# Substitutions in an antibody Fv modelled against RelE

The target was the addiction module toxin RelE from Pseudomonadota.

Target sequence: MLCVLDCWSGCVQLKIEWSETALQNLDEIIGYIFEANPTAALSMIDLVKDAAQNLAAMPYLGRIGRCSGTRELIVHPNYIIVYKVNIYSIVIVNVLHTRQLYPTI

Starting Fv, with the heavy and light chains each numbered sequentially: VH: QVQLVQSGAEVKKPGASVKVSCKGSGYTFRVASIHWVRQAPGQRLEWIGEIRIYLNVKKYNQKFKGRVTLTVDISASTAYMELSSLRSEDTAVYYCARSRRSRGRIFEIWGQGTLVTVSS VL: DVVMTQSPLSLPVTPGEPASISCRSSQSLLRSNGRTYFNWYLQKPGQSPQLLIYGVSNRASGVPDRFSGSGSGTDFTLKISRVEAEDVGVYYCMQYTFSPGTFGQGTKVEIK

Predicted starting complex, target first:
């Protein structure tokens, strides 16, 4: 985490960037949840946003990921964020259902 | 019951800017991704960009980068597209579009279109 | 950008007969996750575009079953099993597997 000494109102936080894959997968996840439970879809949106903000402040919060150079943060029992830490940014490279970490096909 | 209602037609001079509004109804606006698409006379549809409201993430067609600004007013359930440095080639009908269920790549609901005419 | 090429560009039809529209992309639209973000839209005279088919083959809500979509990779087809007078307009294919989303030229379907 990058933090300047005089950050009473907040630390300098890494910029959050979203890969096209992460955006597409998040769209599909939210759409799937929304069909059955719109309130749960809204809650999932908030969870993902809050998790991304936490990573901006605490880049190493997630565990070391399965793919080289990535980390994983569990945002819900069924969903994880896969991300990379760059010098000035966090790149969200994927958002996955936890079962997708274990391919069954 | 989900609708997108756009602002009325505009006539502008070259070099001016135009701001088109797109008001949503009947659905939680916050979960939407709003896309902007235009159609010049006799031409194909052309994607301009999108704003994923729930993430505040914007993507622009590189063709328009630097001239297009996408914004939202969540409390008014309204998205805006501003196109600056207008040229005669920007004369087109401008549409906003979205999915019904936050599926951001399927344009299920379209606004009625806003004709922007750029002429001297 | 992915170039979408429709054929034919003009399609005069007789009501009650089948019609077919082809769309070809300049590169495969299949993502590594097995998904293909390919849609068909219809713009009737004087109207906004409307969604017909999404995800290659899924009919949008309210779209009659005489419309069907198929294809994979770079080659996609929209079929109308029995054309009706209300089906006139311009049909556009669109891909959004890759940003920016891109549309075909349009196929104008009209009654002969």
């Amino acid at each position: 985490m990058l933090c300047v000494l005089d950050c009473w109102s907040g630390c300098v936080q890494l910029k959050i960037e979203w890969s096209e894959t992460a955006l597409q997968n998040l769209d599909e996840i939210i759409g799937y949840i929304f069909e059955a439970n719109p309130t749960a879809a809204l809650s999932m949106i908030d969870l993902v946003k809050d998790a991304a903000q936490n990573l901006a402040a605490m880049p190493y919060l997630g565990r070391i990921g399965r793919c080289s150079g990535t980390r994983e943060l569990i945002v819900h029992p069924n969903y994880i964020i896969v991300y990379k830490v760059n010098i000035y940014s966090i790149v969200i490279v994927n958002v996955l259902h936890t079962r997708q970490l274990y391919p069954t096909i | 019951q989900v609708q997108l209602v756009q602002s009325g037609a505009e006539v502008k001079k070259p070099g001016a800017s135009v701001k088109v509004s797109c008001k949503g109804s009947g659905y939680t606006f916050r979960v939407a991704s709003i896309h902007w698409v235009r159609q010049a006379p006799g031409q194909r549809l052309e994607w301009i960009g999108e704003i994923r409201i729930y993430l505040n993430v914007k993507k622009y067609n590189q063709k328009f980068k630097g001239r297009v600004t996408l914004t939202v007013d969540i409390s008014a359930s309204t998205a805006y597209m501003e196109l600056s440095s207008l040229r005669s080639e920007d004369t087109a009908v401008y549409y906003c579009a979205r999915s019904r269920r936050s599926r951001g790549r399927i344009f299920e609901i379209w606004g009625q279109g806003t004709l922007v005419t750029v002429s001297s | 950008d992915v170039v979408m090429t429709q054929s034919p560009l003009s399609l005069p039809v007789t009501p009650g007969e089948p019609a077919s529209i082809s769309c070809r992309s300049s590169q495969s639209l299949l993502r590594s996750n097995g998904r293909t973000y390919f849609n068909w839209y219809l713009q009737k005279p004087g109207q906004s575009p409307q969604l017909l088919i999404y995800g290659v083959s899924n009919r949008a809500s309210g779209v009659p079953d005489r419309f069907s979509g198929s294809g994979s990779g770079t080659d996609f087809t929209l079929k109308i099993s029995r054309v009706e007078a209300e089906d006139v307009g311009v049909y556009y294919c669109m891909q959004y597997t890759f940003s920016p989303g891109t549309f075909g030229q349009g196929t104008k379907v009209e009654i002969k």

All structures and effects described here came from a structure prediction model, and binding was never measured.

## The heavy-chain loops and the target's acidic residues

Design 1 carried heavy G104R in CDR3, where the glycine had only grazed target D27. Predicted binding was weaker than for the starting Fv. The arginine formed salt bridges with target E20 and D27, but contacts disappeared elsewhere: heavy V31 with target I45, heavy R101 with target E35, and heavy R105 with target Q24. Its charge suited the acidic surface, so the likelier problem was fitting a long side chain where there had been none. The substitution was not kept.

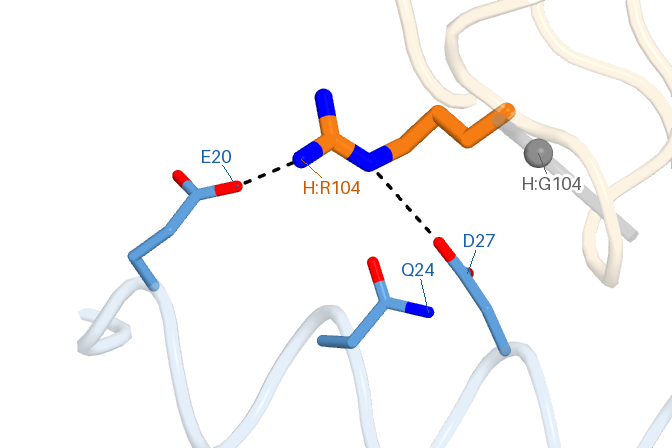
Heavy G104R beside target E20, Q24 and D27, with the old side chain in gray, the new one in orange and target residues in blue. The close-ups each come from a single predicted structure, whose polar contacts are dashed; only those that persist from model to model count as bonds in the text.

Design 2 changed the adjoining positions with heavy S102A/R103G. The serine had rested against target I30, and the arginine had formed salt bridges with target E28 and E35. The pair was predicted to be neutral, so the starting Fv remained the best design so far. Heavy A102 lay against target D27 and I30, heavy G103 scarcely reached target D27, and heavy R101 lost its contact with target E35. The salt bridges of heavy R103 may have been worth little, as is common for solvent-exposed ion pairs, although the two substitutions could also have offset each other.

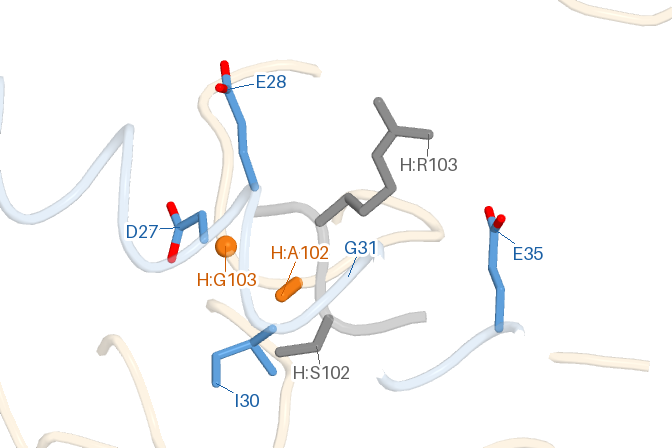
Heavy S102A/R103G with target D27, E28, I30, G31 and E35.

Design 3 introduced heavy R52F/L55F in CDR2. The arginine had touched target L23 and paired with target D27, while the leucine had lain against target W18 and L26. Predicted affinity was lower, and the pair was discarded. Heavy F52 contacted target L23 and L26, and heavy F55 reached target V48 and K49 as well as the leucine's former partners. However, the salt bridge to target D27 was gone, as were the hydrogen bond from heavy Y54 to that aspartate and the salt bridge from heavy K59 to target E20. Added nonpolar contact apparently did not repay these polar losses, though neither substitution was tested alone.

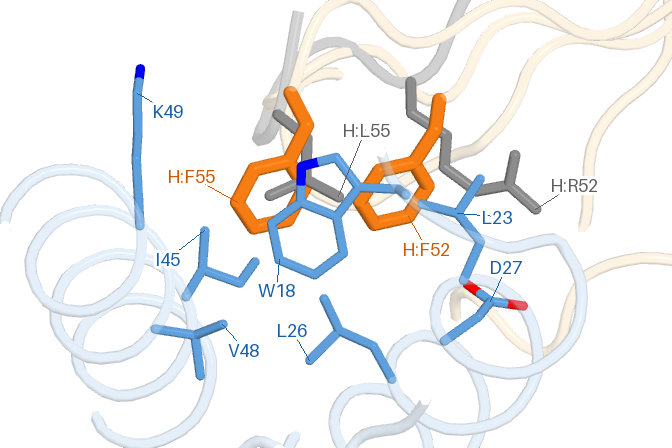
Heavy R52F/L55F among target W18, L23, L26, D27, V48 and K49.

In design 4, heavy R105K replaced an arginine that had paired with target E20 and leaned on target Q24. Predicted binding was essentially unchanged, and the arginine was retained. The lysine made only glancing contact with target E20, which also lost its salt bridge to heavy K59 and now lay near the like-charged heavy E50. Light Y96 gained a backbone hydrogen bond to target Q24. Either that bond compensated, or these ion pairs contributed little.

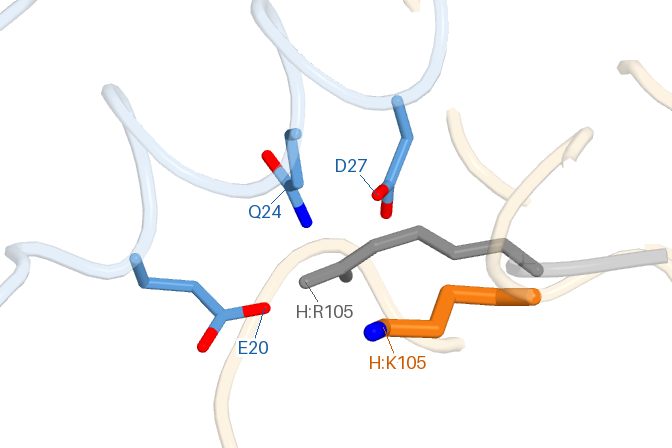
Heavy R105K near target E20, Q24 and D27.

Design 5 combined heavy Y27F/G104H. The tyrosine had lain against target F34, and the glycine had just brushed target D27. This design was inferior to the starting Fv by the score and was set aside. Heavy F27 had no stable target contact, while heavy H104 hydrogen-bonded to target E20 and D27. As in design 1, heavy R101 lost target E35 and heavy R105 lost target Q24, which here also parted from light Y37. The recurring pattern suggested that a large side chain at heavy position 104 disturbed the loop, but heavy Y27F may have shared the cost.

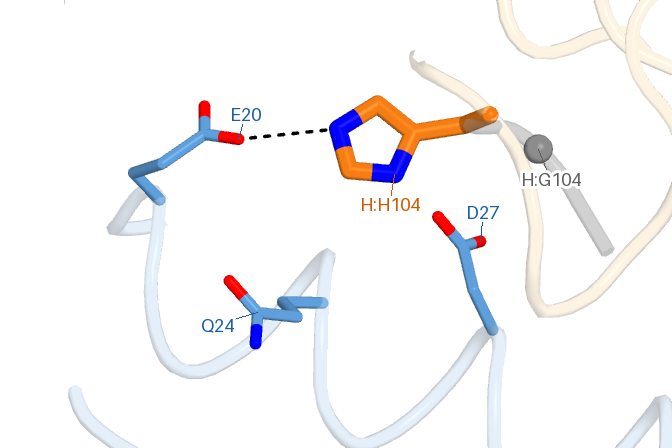
Heavy G104H with target E20, Q24 and D27.

Design 6 carried heavy R101L, replacing an arginine that had rested on target F34 and E35. The substitution was predicted to boost binding, and this became the best design so far. The leucine settled against target D27 and I30, farther back along the same helix. Heavy R52 gained a salt bridge to target E20 and closer packing with target D27, and heavy Y54 gained a hydrogen bond to the backbone of that aspartate. Contacts of heavy V31 with target I45, heavy V57 with target W18 and light Y37 with target Q24 were lost. A compact nonpolar side chain probably suited target I30 and allowed CDR2 to seat more closely.

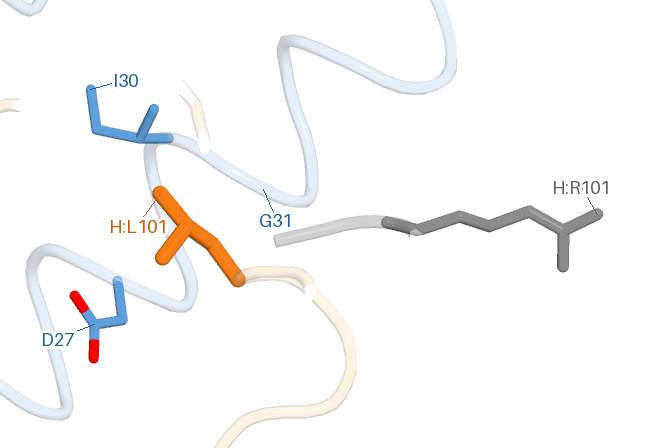
Heavy R101L with target D27, I30 and G31, the old binder superimposed on the new pose.

## Heavy CDR1 and CDR2

Design 7 added heavy R30E/V57I to the design carrying heavy L101. The arginine had formed a salt bridge with target D46 but had also sat near the positive charge of target K49. The valine had touched target L23. Predicted affinity stayed about the same, and neither substitution was carried forward. Heavy E30 only skimmed target L42, I45 and K49. Heavy I57 reached both target W18 and L23, while heavy L55 lost target L26. Reversing the charge produced no salt bridge to target K49, and the small gains and losses may have cancelled.

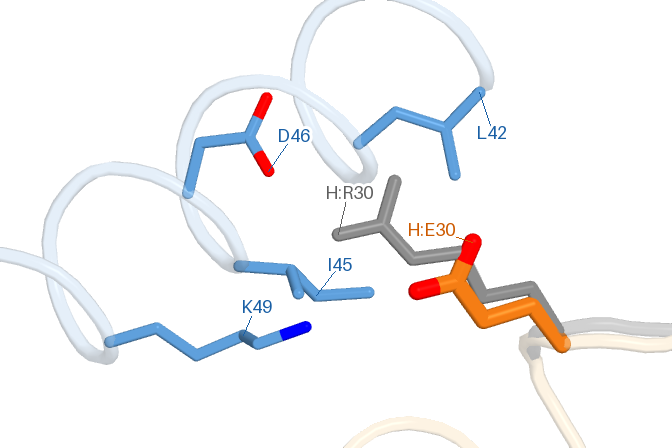
Heavy R30E beside target L42, I45, D46 and K49.

Design 8 carried heavy R30M/K59G, replacing the same arginine near target D46 and K49 along with a lysine that had paired with target E20. Predicted binding was stronger, and both substitutions joined heavy R101L in the best design so far. The methionine lightly touched target L42 and I45, the glycine made no lasting target contact, and heavy E50 now lay near target E20. These contacts did not readily explain the gain. One possibility was that an uncharged residue at heavy position 30 relieved repulsion from target K49 without placing another charge, as glutamate had, beside a nonpolar patch.

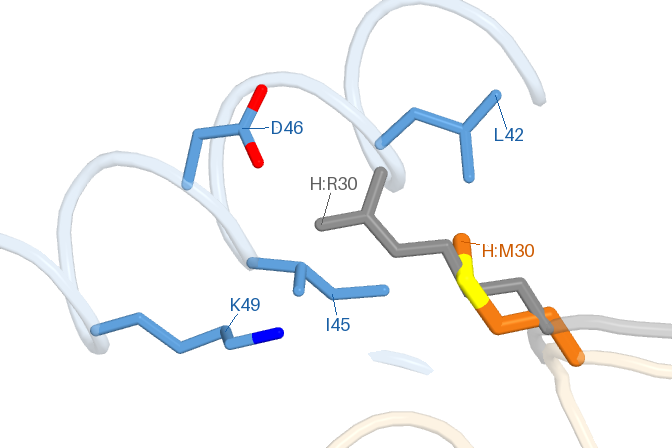
Heavy R30M beside target L42, I45, D46 and K49.

Design 9 introduced heavy R52N/R105Y. Heavy R52 had bridged target E20 and D27 and lain against target L23, while heavy R105 had paired with target E20 and touched target Q24. Predicted affinity was far lower, and both arginines were retained. The Fv shifted on the target, leaving the asparagine with only target L23 and the tyrosine with only target Q24. Heavy L101 lost target D27 and I30, and heavy Y54 lost its bond to the backbone of target D27. Since design 4 had tolerated losing the salt bridge at heavy position 105, and design 3 had also suffered without heavy R52, removal of that arginine was the likelier cause, although no design isolated it.

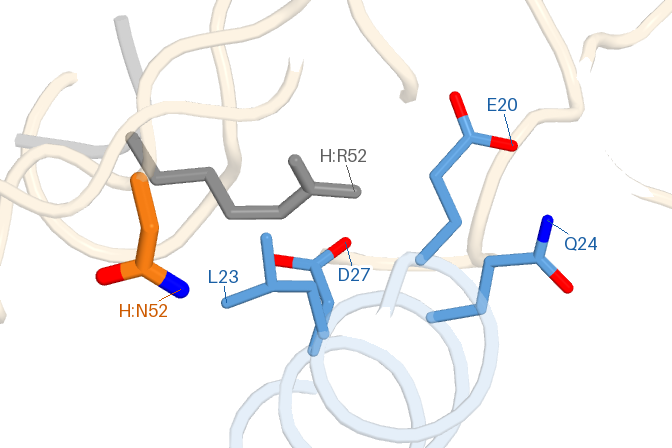
Heavy R52N with target E20, L23, Q24 and D27.

In design 10, heavy M30L exchanged the methionine at the fringe of target L42 and I45. The substitution was predicted to be neutral, and methionine stayed. Leucine touched the same residues just as lightly. Elsewhere, heavy E50 was no longer close to target E20, and heavy R105 lost target Q24. Heavy position 30 seemed to accept either nonpolar side chain without requiring a precise fit.

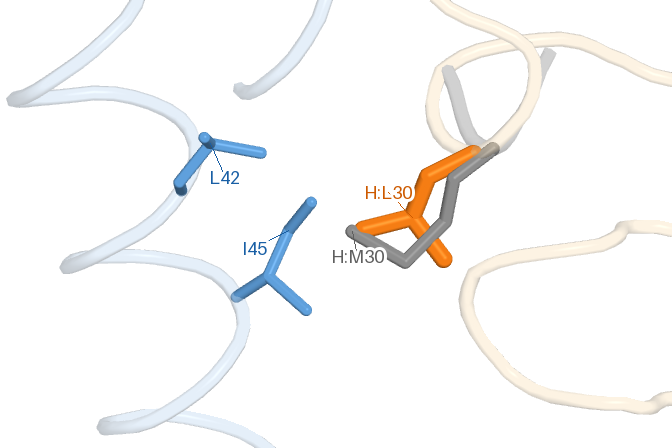
Heavy M30L next to target L42 and I45.

## The surface around target I30 and F34

Design 11 restored the original arginine with heavy L101R, removing the leucine that had nestled against target D27 and I30. The reversion was predicted to diminish binding greatly and was rejected. The arginine formed a salt bridge with target E35, and heavy S102 lost its contact with target G31. In agreement with design 6, an ion pair farther along the helix appeared to be a poor replacement for nonpolar packing at target I30.

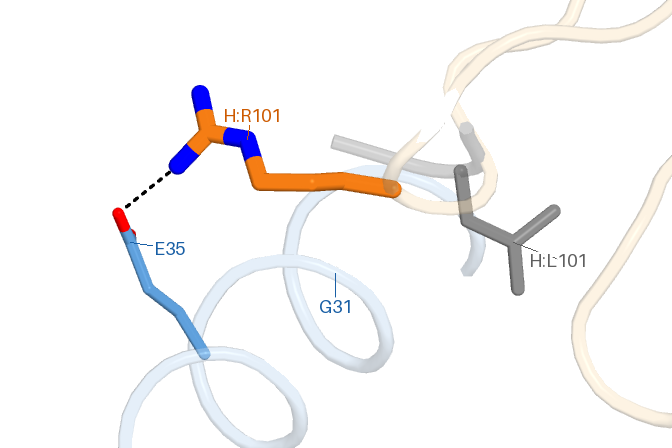
Heavy L101R with target G31 and E35, the old binder superimposed on the new pose.

Design 12 carried heavy V31Y at a valine that contacted target F34 in the best design so far. Predicted binding was much weaker, so the valine was kept. The tyrosine lay against target L42 and I45 instead. Heavy T28 lost target F34, and heavy R52 lost its salt bridge to target E20 and its packing with target D27. New contacts from light R35 to target E28, and from light Y37 to target Q24 and E28, did not make up the difference. The bulky ring probably pushed the heavy-chain loops out of their preferred position.

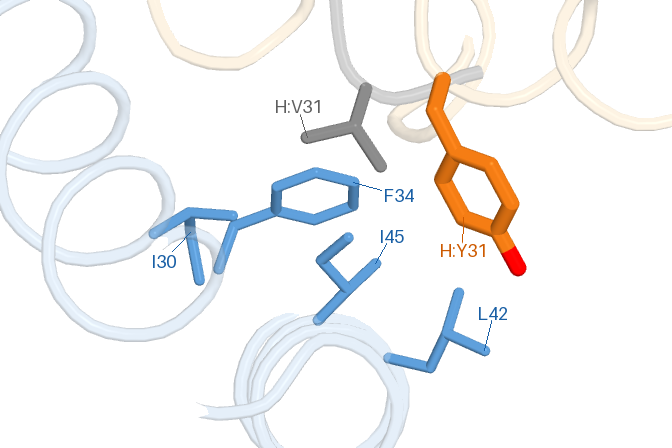
Heavy V31Y among target I30, F34, L42 and I45.

Design 13 combined heavy L101R/light R35K. The leucine had contacted target D27 and I30, and the light-chain arginine had paired with target E28. The combination was far inferior by the score and was dropped. Light K35 preserved the salt bridge to target E28, while heavy R101 touched target F34 and paired with target E35. Heavy Y27 gained target F34 and P38, and heavy M30 packed against target L42, but heavy S102 again lost target G31. Because heavy L101R alone had caused a large predicted loss, there was no need to attribute this one to the lysine.

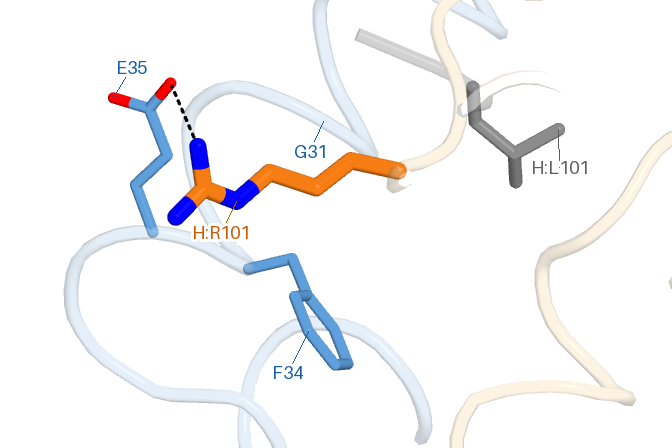
Heavy L101R with target G31, F34 and E35, the old binder superimposed on the new pose.

## Light CDR1 and heavy CDR2

Design 14 introduced light N33D at an asparagine that had no persistent contact with the target. Predicted affinity was about the same, and the substitution was not adopted. The aspartate also stayed clear of the target, presumably too far from its acidic residues for the added negative charge to matter.

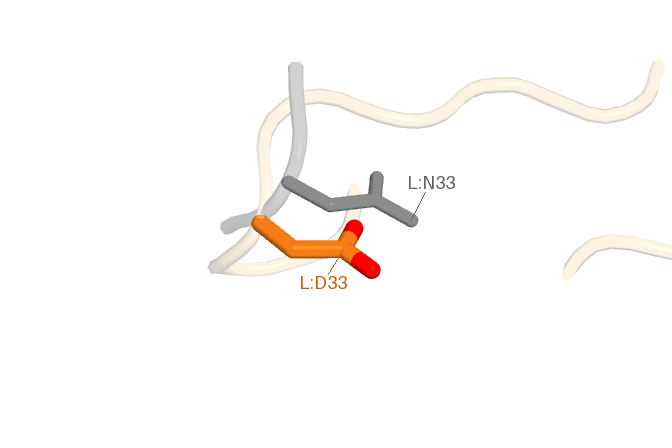
Light N33D, with no target residue close enough to be drawn.

In design 15, heavy G59K returned lysine to a position where glycine had made no steady contact. The reversion was predicted to be neutral, and glycine remained. The lysine recovered its salt bridge with target E20, and heavy E50 was no longer near that glutamate. This design differed from design 6 only by heavy R30M, so the methionine most likely accounted for the gain in design 8, with the salt bridge adding little.

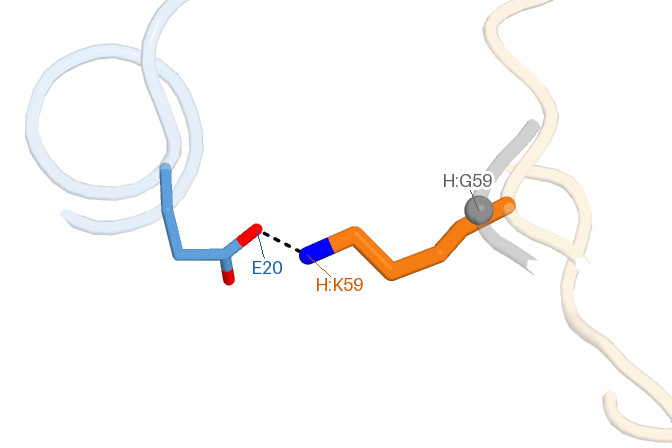
Heavy G59K near target E20.

Design 16 carried heavy Y54N. The tyrosine had lain against target L26, I30 and I45, hydrogen-bonded to the side chain and backbone of target D27, and used its own backbone to bond to target K49. The substitution was predicted to be strongly deleterious and was not kept. Asparagine preserved only the contact with target I45 and the backbone bond to target K49. Heavy T28 also lost target F34, and heavy R52 lost its salt bridge to target E20. A small amide apparently could not both cover the nonpolar surface and reach target D27 as the tyrosine had.

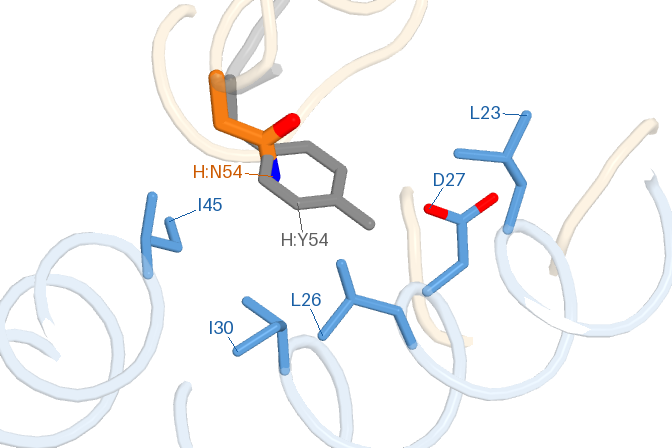
Heavy Y54N among target L23, L26, D27, I30 and I45.

## The interface as a whole

The best design overall was design 8, carrying heavy R30M/K59G/R101L. Its predicted binding was far stronger than that of the starting Fv, and its interface was modelled with confidence.

Final sequence: VH: QVQLVQSGAEVKKPGASVKVSCKGSGYTFMVASIHWVRQAPGQRLEWIGEIRIYLNVKGYNQKFKGRVTLTVDISASTAYMELSSLRSEDTAVYYCARSRLSRGRIFEIWGQGTLVTVSS VL: DVVMTQSPLSLPVTPGEPASISCRSSQSLLRSNGRTYFNWYLQKPGQSPQLLIYGVSNRASGVPDRFSGSGSGTDFTLKISRVEAEDVGVYYCMQYTFSPGTFGQGTKVEIK

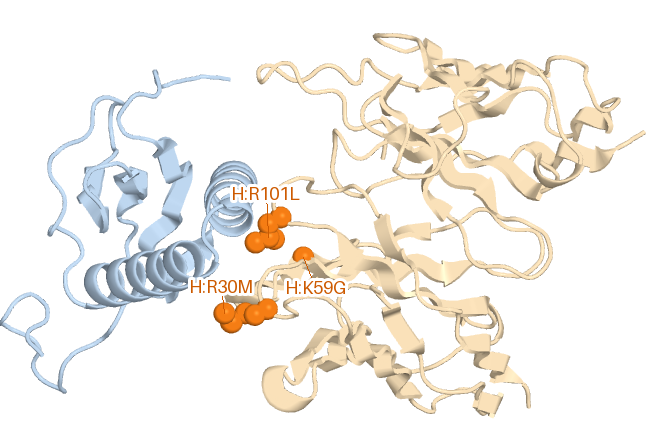
The whole final complex, with the target in pale blue, the binder in pale orange and side chains that differ from the start as orange spheres.

The predictions favored a binder that covered the nonpolar surface of target L26, I30 and I45 while supplying polar partners for target D27. Heavy position 54 called for tyrosine, which did both. Heavy position 101 favored leucine over arginine, and heavy position 52 probably needed arginine to bridge target E20 and D27. Around this core, the model preferred an uncharged methionine or leucine at heavy position 30, a small valine at heavy position 31 and glycine at heavy position 104.

The changes to avoid were added bulk at heavy positions 31 and 104, a return to arginine at heavy position 101, and loss of heavy Y54 or, less certainly, heavy R52. Salt bridges from heavy positions 59, 103 and 105 appeared dispensable in the designs that removed them. Although this face of RelE is rich in acidic residues, the predictions did not reward extra positive charge, and they penalized it where it displaced existing packing.